The binder covers a surface of PhnH (alpha-D-ribose 1-methylphosphonate 5-triphosphate synthase subunit PhnH) from Pleomorphomonas, where a largely hydrophobic helix face meets loops bearing charged residues. It is an 83-residue, three-helix minibinder. All structures here are models, and every effect on binding is a prediction drawn from them.

Target: MPHATSLLDASLDGGFGQPVFEAQAAFRLLMDAMARPGSRHRVDADVAASGLSGPAQATLALTLCDADTPVWCNDAPPALGAWLAFHTGASLTIVPGEAAFAFVGPGGAVPDDLPLGTQDYPDRSATLVVEVRGFGEGERFRLAGPGIDGSCDLAVDGLPEDFAAFRAANRALFPRGLDVVLTAGREIVALPRSTHFIPSEG

Starting binder: DAEEAIKEAFKIFRFLMKALLKYFMANPGDDKEKAFEELAEYVMDLFEEELEAIENGEFEKLEEYEERFFEAYEELEELRRRR

Replaced residues are the binder's, and the partners they touch are the target's. Each mutant is compared with the baseline, the best design so far.

## K22E/F36M/E48I

Q: K22 forms a salt bridge with D179 and hydrogen bonds with S125 and T127, F36 grazes M31, and E48 pairs with R28. Would K22E/F36M/E48I weaken predicted binding?

A: Yes, greatly. Both salt bridges vanish, I48 rests against Q24, and E22 sits near the like-charged D123. Poorer charge matching probably contributes.

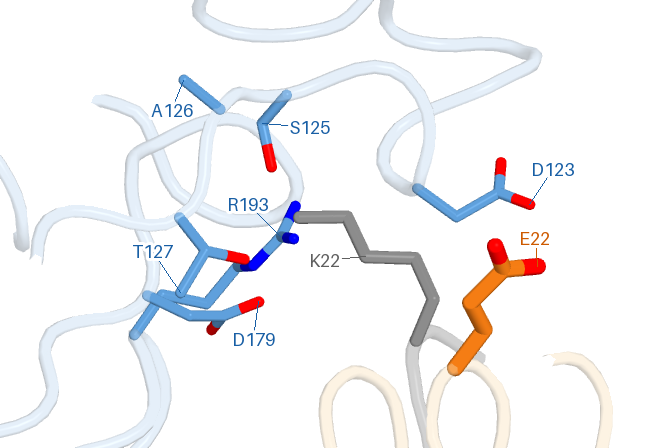
K22E near target D123, S125, T127 and D179, with the old side chain gray, the new one orange and target residues blue. Only one of the repeated predictions is pictured each time, with dashes for its possible hydrogen bonds; the text counts only contacts that most of the models share.

## K18Y/F36L/E41M

Q: K18 lies against F27 and L64 and pairs with D66, F36 grazes M31, and E41 pairs with R28. Is K18Y/F36L/E41M predicted to bind more tightly or more loosely than the baseline?

A: Far more loosely. Y18 touches L64 and F101 and hydrogen-bonds to T127, but apparently this cannot offset the lost salt bridges.

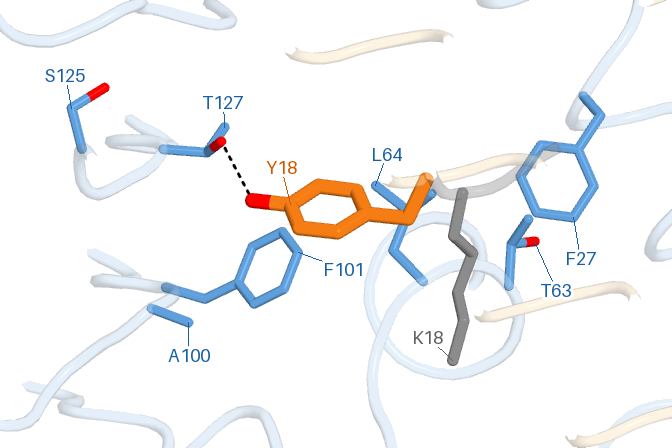
K18Y with target F27, L64, F101 and T127.

## F13E/E48K

Q: F13 rests on Q24 and F27, and E48 pairs with R28. Does F13E/E48K improve modeled binding?

A: No, it is much worse. E13 hydrogen-bonds to Q24 but leaves F27, while K48 brings positive charge near R28. Either could be costly.

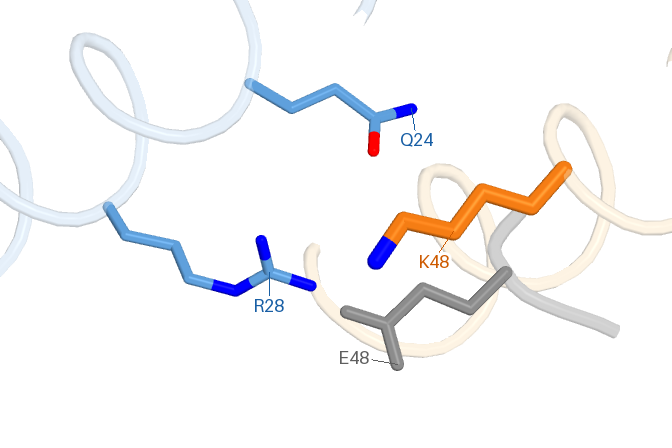
E48K beside target Q24 and R28.

## K18L/A40S

Q: K18 touches F27, L64 and D66, and A40 sits against M31. With K18L/A40S, would predicted binding suffer?

A: Yes, severely. L18 only brushes its neighbors, and S40 loses M31. Lysine may suit this spot because it offers both a nonpolar stem and a charged tip.

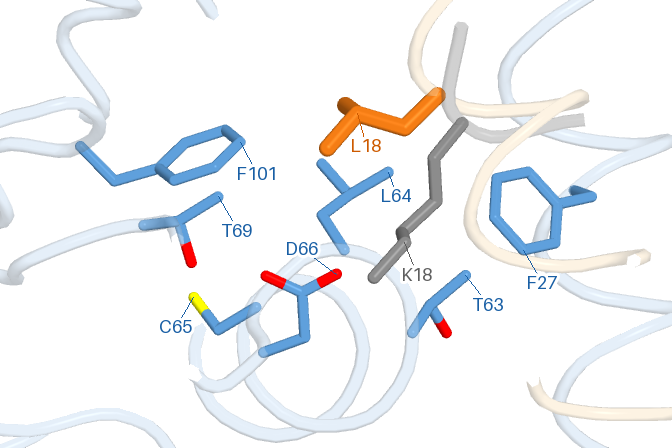
K18L among target F27, L64, D66 and T69.

## M44N/E48D

Q: M44 leans on R28, with which E48 forms a salt bridge. Against the baseline, is M44N/E48D tighter or looser in the model?

A: Tighter, and it becomes the baseline. Both new residues keep their R28 contacts and hydrogen-bond to Q24. Short polar side chains seem to suit this polar edge.

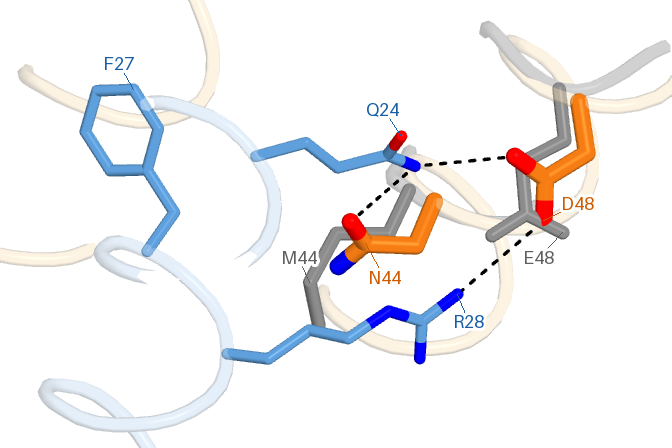
M44N/E48D with target Q24 and R28.

## K22R/A26H/D48E

Q: K22 hydrogen-bonds to S125 and T127, A26 touches P122 and D123, and D48 engages Q24 and R28. Is K22R/A26H/D48E expected to bind better?

A: No, far worse. H26 hydrogen-bonds to D179 and R193, but R22 finds no stable partner and E48 loses R28. Preserving charge apparently does not guarantee fit.

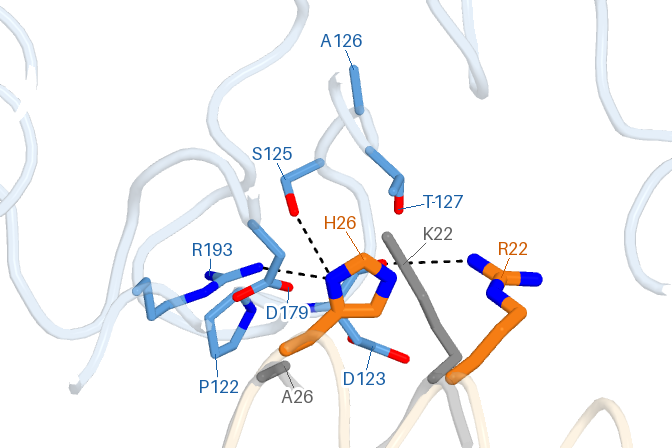
K22R/A26H near target D123, S125, D179 and R193.

## F13Y/M25A/A26F

Q: F13 contacts Q24 and F27, M25 contacts M34 and D179, and A26 contacts P122 and D123. Would F13Y/M25A/A26F make a poorer binder in the model?

A: No, a better one, which becomes the baseline. Y13 keeps its partners, the backbone of A25 hydrogen-bonds to S194, and F26 also reaches R193. Binder R14 gains a salt bridge with D66. Shifting bulk from position 25 to 26 may improve the fit, though no replacement is tested alone.

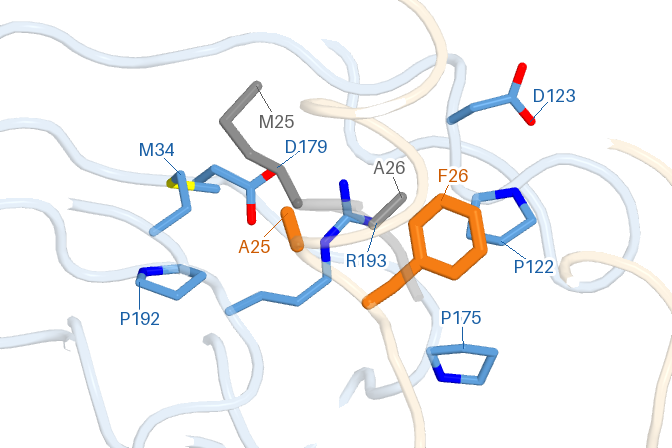
M25A/A26F with target M34, P122, D123 and R193.

## I6M/F10L/D48N

Q: I6 grazes V20, F10 covers V20 and A23, and D48 engages Q24 and R28. Does I6M/F10L/D48N tighten or loosen predicted binding?

A: It loosens it greatly. M6 has no lasting contact, L10 trades A23 for P19, and neutral N48 keeps Q24 but loses R28. Binder R14 also lets go of D66. The lost charge pairs plausibly matter.

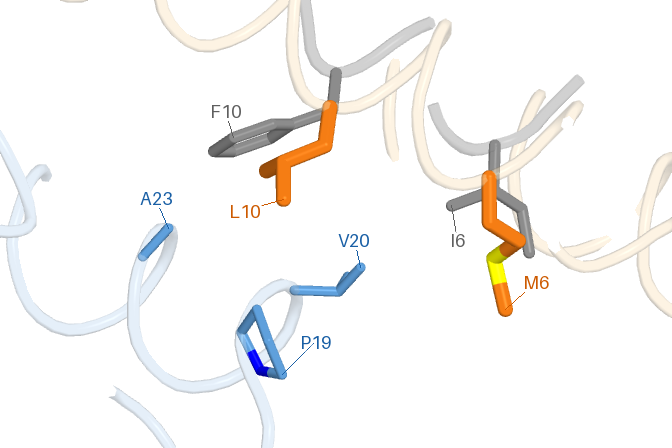
I6M/F10L near target P19, V20 and A23.

## F26A/N27A/L51A

Q: F26 lies on P122, D123 and R193, N27 brushes P146, F174 and S194, and L51 brushes V20 and F21. Does F26A/N27A/L51A improve predicted binding?

A: No, it is about the same, and the baseline stays. A26 retains R193, while binder Y23 gains a hydrogen bond to D123. The ring at 26 appears dispensable in this combination.

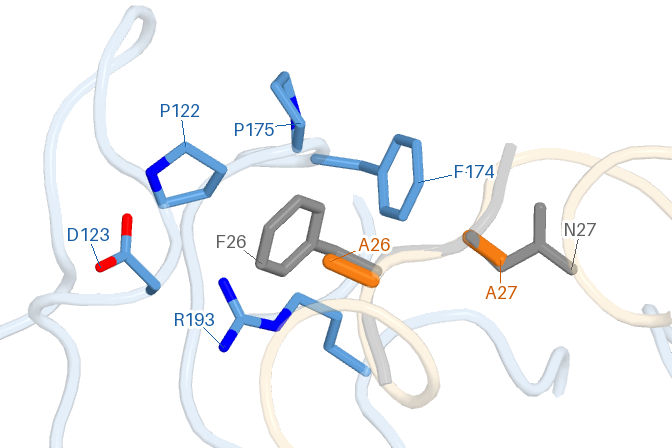
F26A/N27A with target P122, D123, F174 and R193.

## G29N/E37A

Q: G29 has no regular partner, and E37 touches A35. Suppose G29N/E37A were present: would modeled binding be poorer?

A: No, about as good as before, so the baseline stands. N29 skims P146 and A37 loses A35, suggesting that both positions are peripheral.

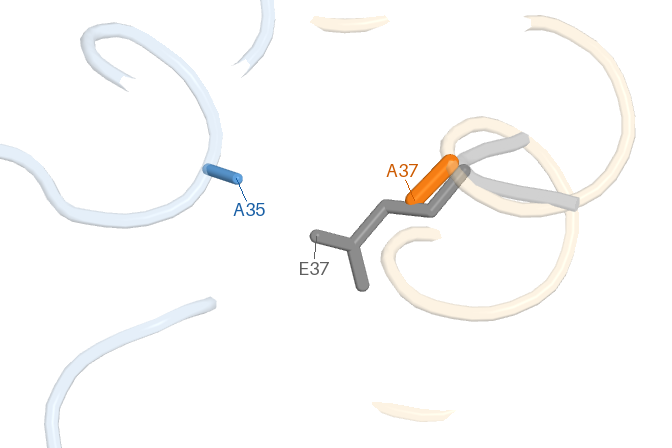
E37A beside target A35.

## F47Q/D48H

Q: F47 rests on V20 and Q24, and D48 engages Q24 and R28. Is F47Q/D48H computed to be tighter or looser than the baseline?

A: Much looser. Both new residues hydrogen-bond to Q24, but the R28 salt bridge goes and the binder shifts, pulling its F10 off V20. Hydrogen bonds seem a poor substitute for the ring and the charge.

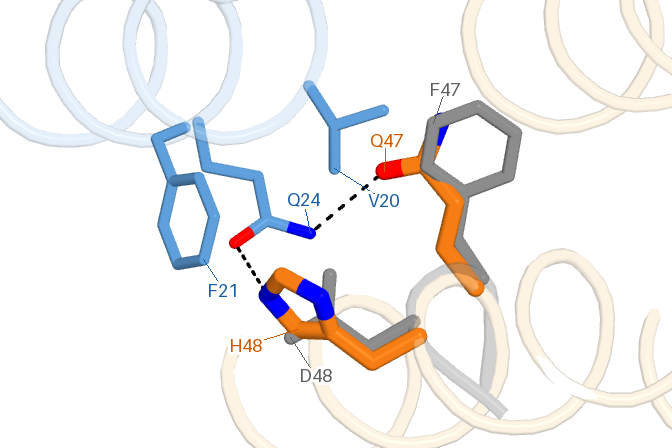
F47Q/D48H near target V20, F21 and Q24, with the old binder laid onto the new pose.

## Y13L/F26Y/N27Y

Q: Y13 contacts Q24 and F27, F26 contacts P122, D123 and R193, and N27 brushes P146, F174 and S194. Is Y13L/F26Y/N27Y a better binder in the model?

A: No, a far worse one. The new residues keep most partners and Y26 adds F174, so their contacts explain little. The cost may lie elsewhere, as binder R14 loses its D66 salt bridge and K18 leaves F27.

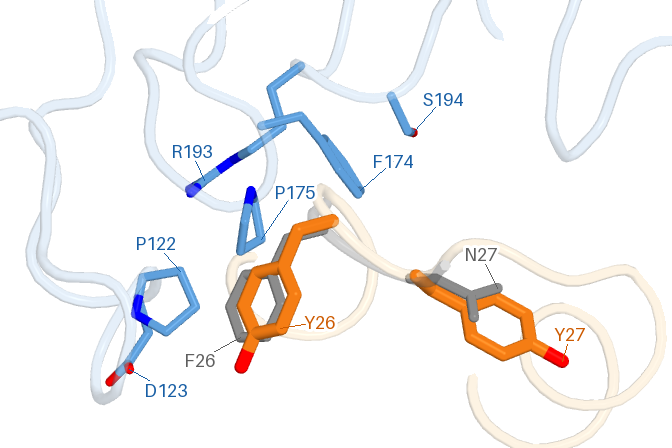
F26Y/N27Y with target P122, D123, F174 and S194.

## F10W/F47I/D48Y

Q: F10 covers V20 and A23, F47 covers V20 and Q24, and D48 engages Q24 and R28. Would F10W/F47I/D48Y lower predicted affinity?

A: Yes, sharply. W10 adds P19, but I47 loses Q24 and Y48 merely grazes F21. Giving up the polar contacts at 48 is a likely factor.

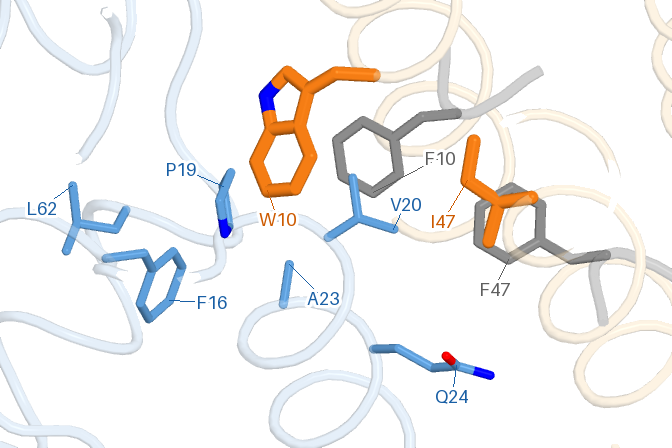
F10W/F47I near target P19, V20, A23 and Q24.

## M17I/F24I/E41S

Q: M17 touches F27, F24 touches M34 and A35, and E41 has no consistent partner in this baseline. Is M17I/F24I/E41S predicted to be tighter or looser?

A: Looser. I17 adds M31, I24 keeps its partners, and S41 remains unengaged. These contacts do not explain the decline.

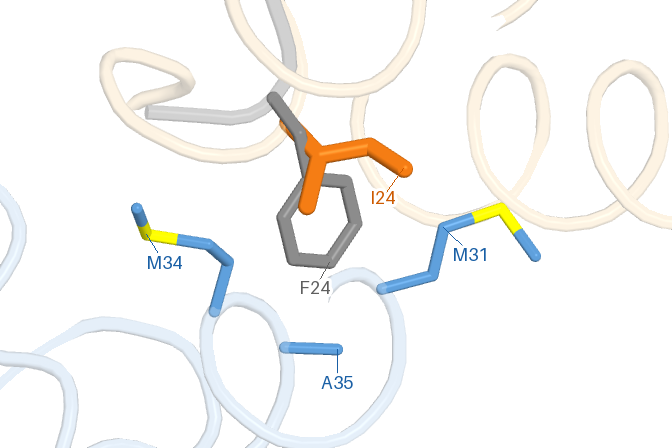
F24I with target M31, M34 and A35.

## F10H/R14Q/R80I

Q: F10 covers V20 and A23. R14 touches F27, pairs with D66 and hydrogen-bonds to the backbone of T63, L64 and C65. R80 engages D120 and D123. Does F10H/R14Q/R80I improve computed binding?

A: No, it is far worse. H10 keeps only V20, Q14 keeps only F27, and I80 disengages. Glutamine probably lacks the reach and charge to replace arginine's network, though the other replacements may share the cost.

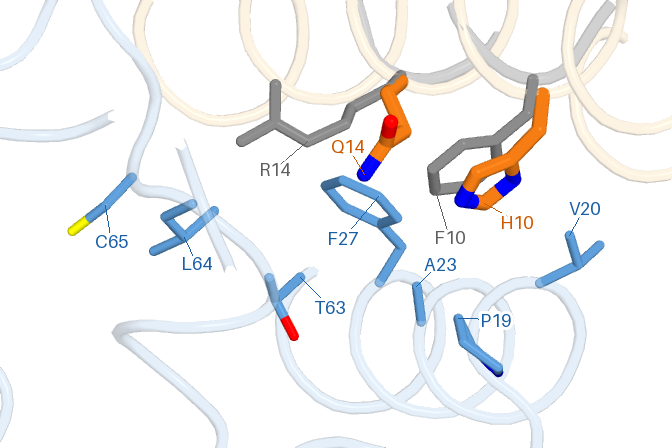
F10H/R14Q with target V20, A23, F27 and T63 to C65.

## F24I/N27A/G29N

Q: F24 lies on M34 and A35, N27 brushes P146, F174 and S194, and G29 has no regular partner. With F24I/N27A/G29N, would predicted binding be poorer?

A: No, better, and this becomes the baseline. I24 also reaches M31, the loop contacts stay light, and binder E33 settles against A35, P146 and G147. Each replacement appeared earlier in a mutant that brought no gain, so the benefit seems to depend on the combination.

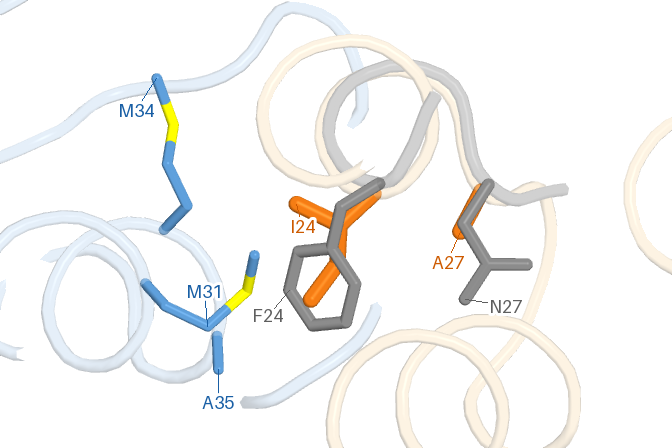
F24I/N27A near target M31, M34 and A35.

## The design and its interface

The best design carries F13Y/F24I/M25A/A26F/N27A/G29N/M44N/E48D. It is predicted to bind far better than the starting binder, with a confidently modeled interface.

Final binder: DAEEAIKEAFKIYRFLMKALLKYIAFAPNDDKEKAFEELAEYVNDLFDEELEAIENGEFEKLEEYEERFFEAYEELEELRRRR

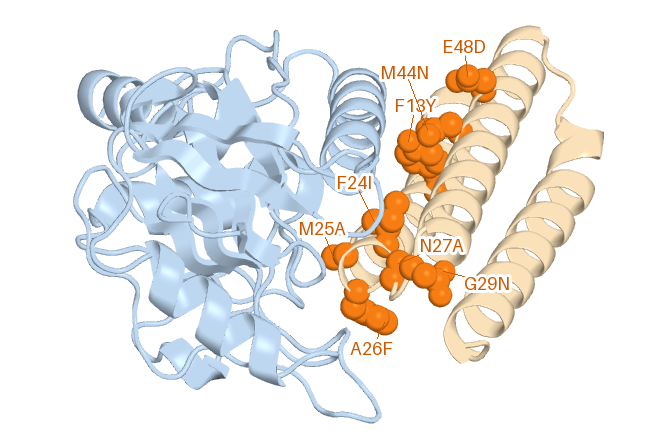
The final complex, with the target pale blue, the binder pale orange and side chains that differ from the start as orange spheres.

The predictions favor a hydrophobic strip along the target's helix from V20 to A35: aromatic rings at binder positions 10, 13 and 47, with M17, L21, I24 and A40 alongside. Around it they favor well-fitted charges, with binder R14 and K18 facing target D66 and the neighboring backbone, and binder K22 reaching target S125, T127 and D179. At target Q24 and R28, short polar residues do best, namely binder N44 and D48. Binder positions 26, 27, 29, 37 and 51 appear more tolerant.

Since every mutant combines replacements, these preferences are inferences. The models argue against placing like charges together, removing the negative charge at binder position 48, or replacing R14, K18 or K22, even when the new residues add contacts of their own.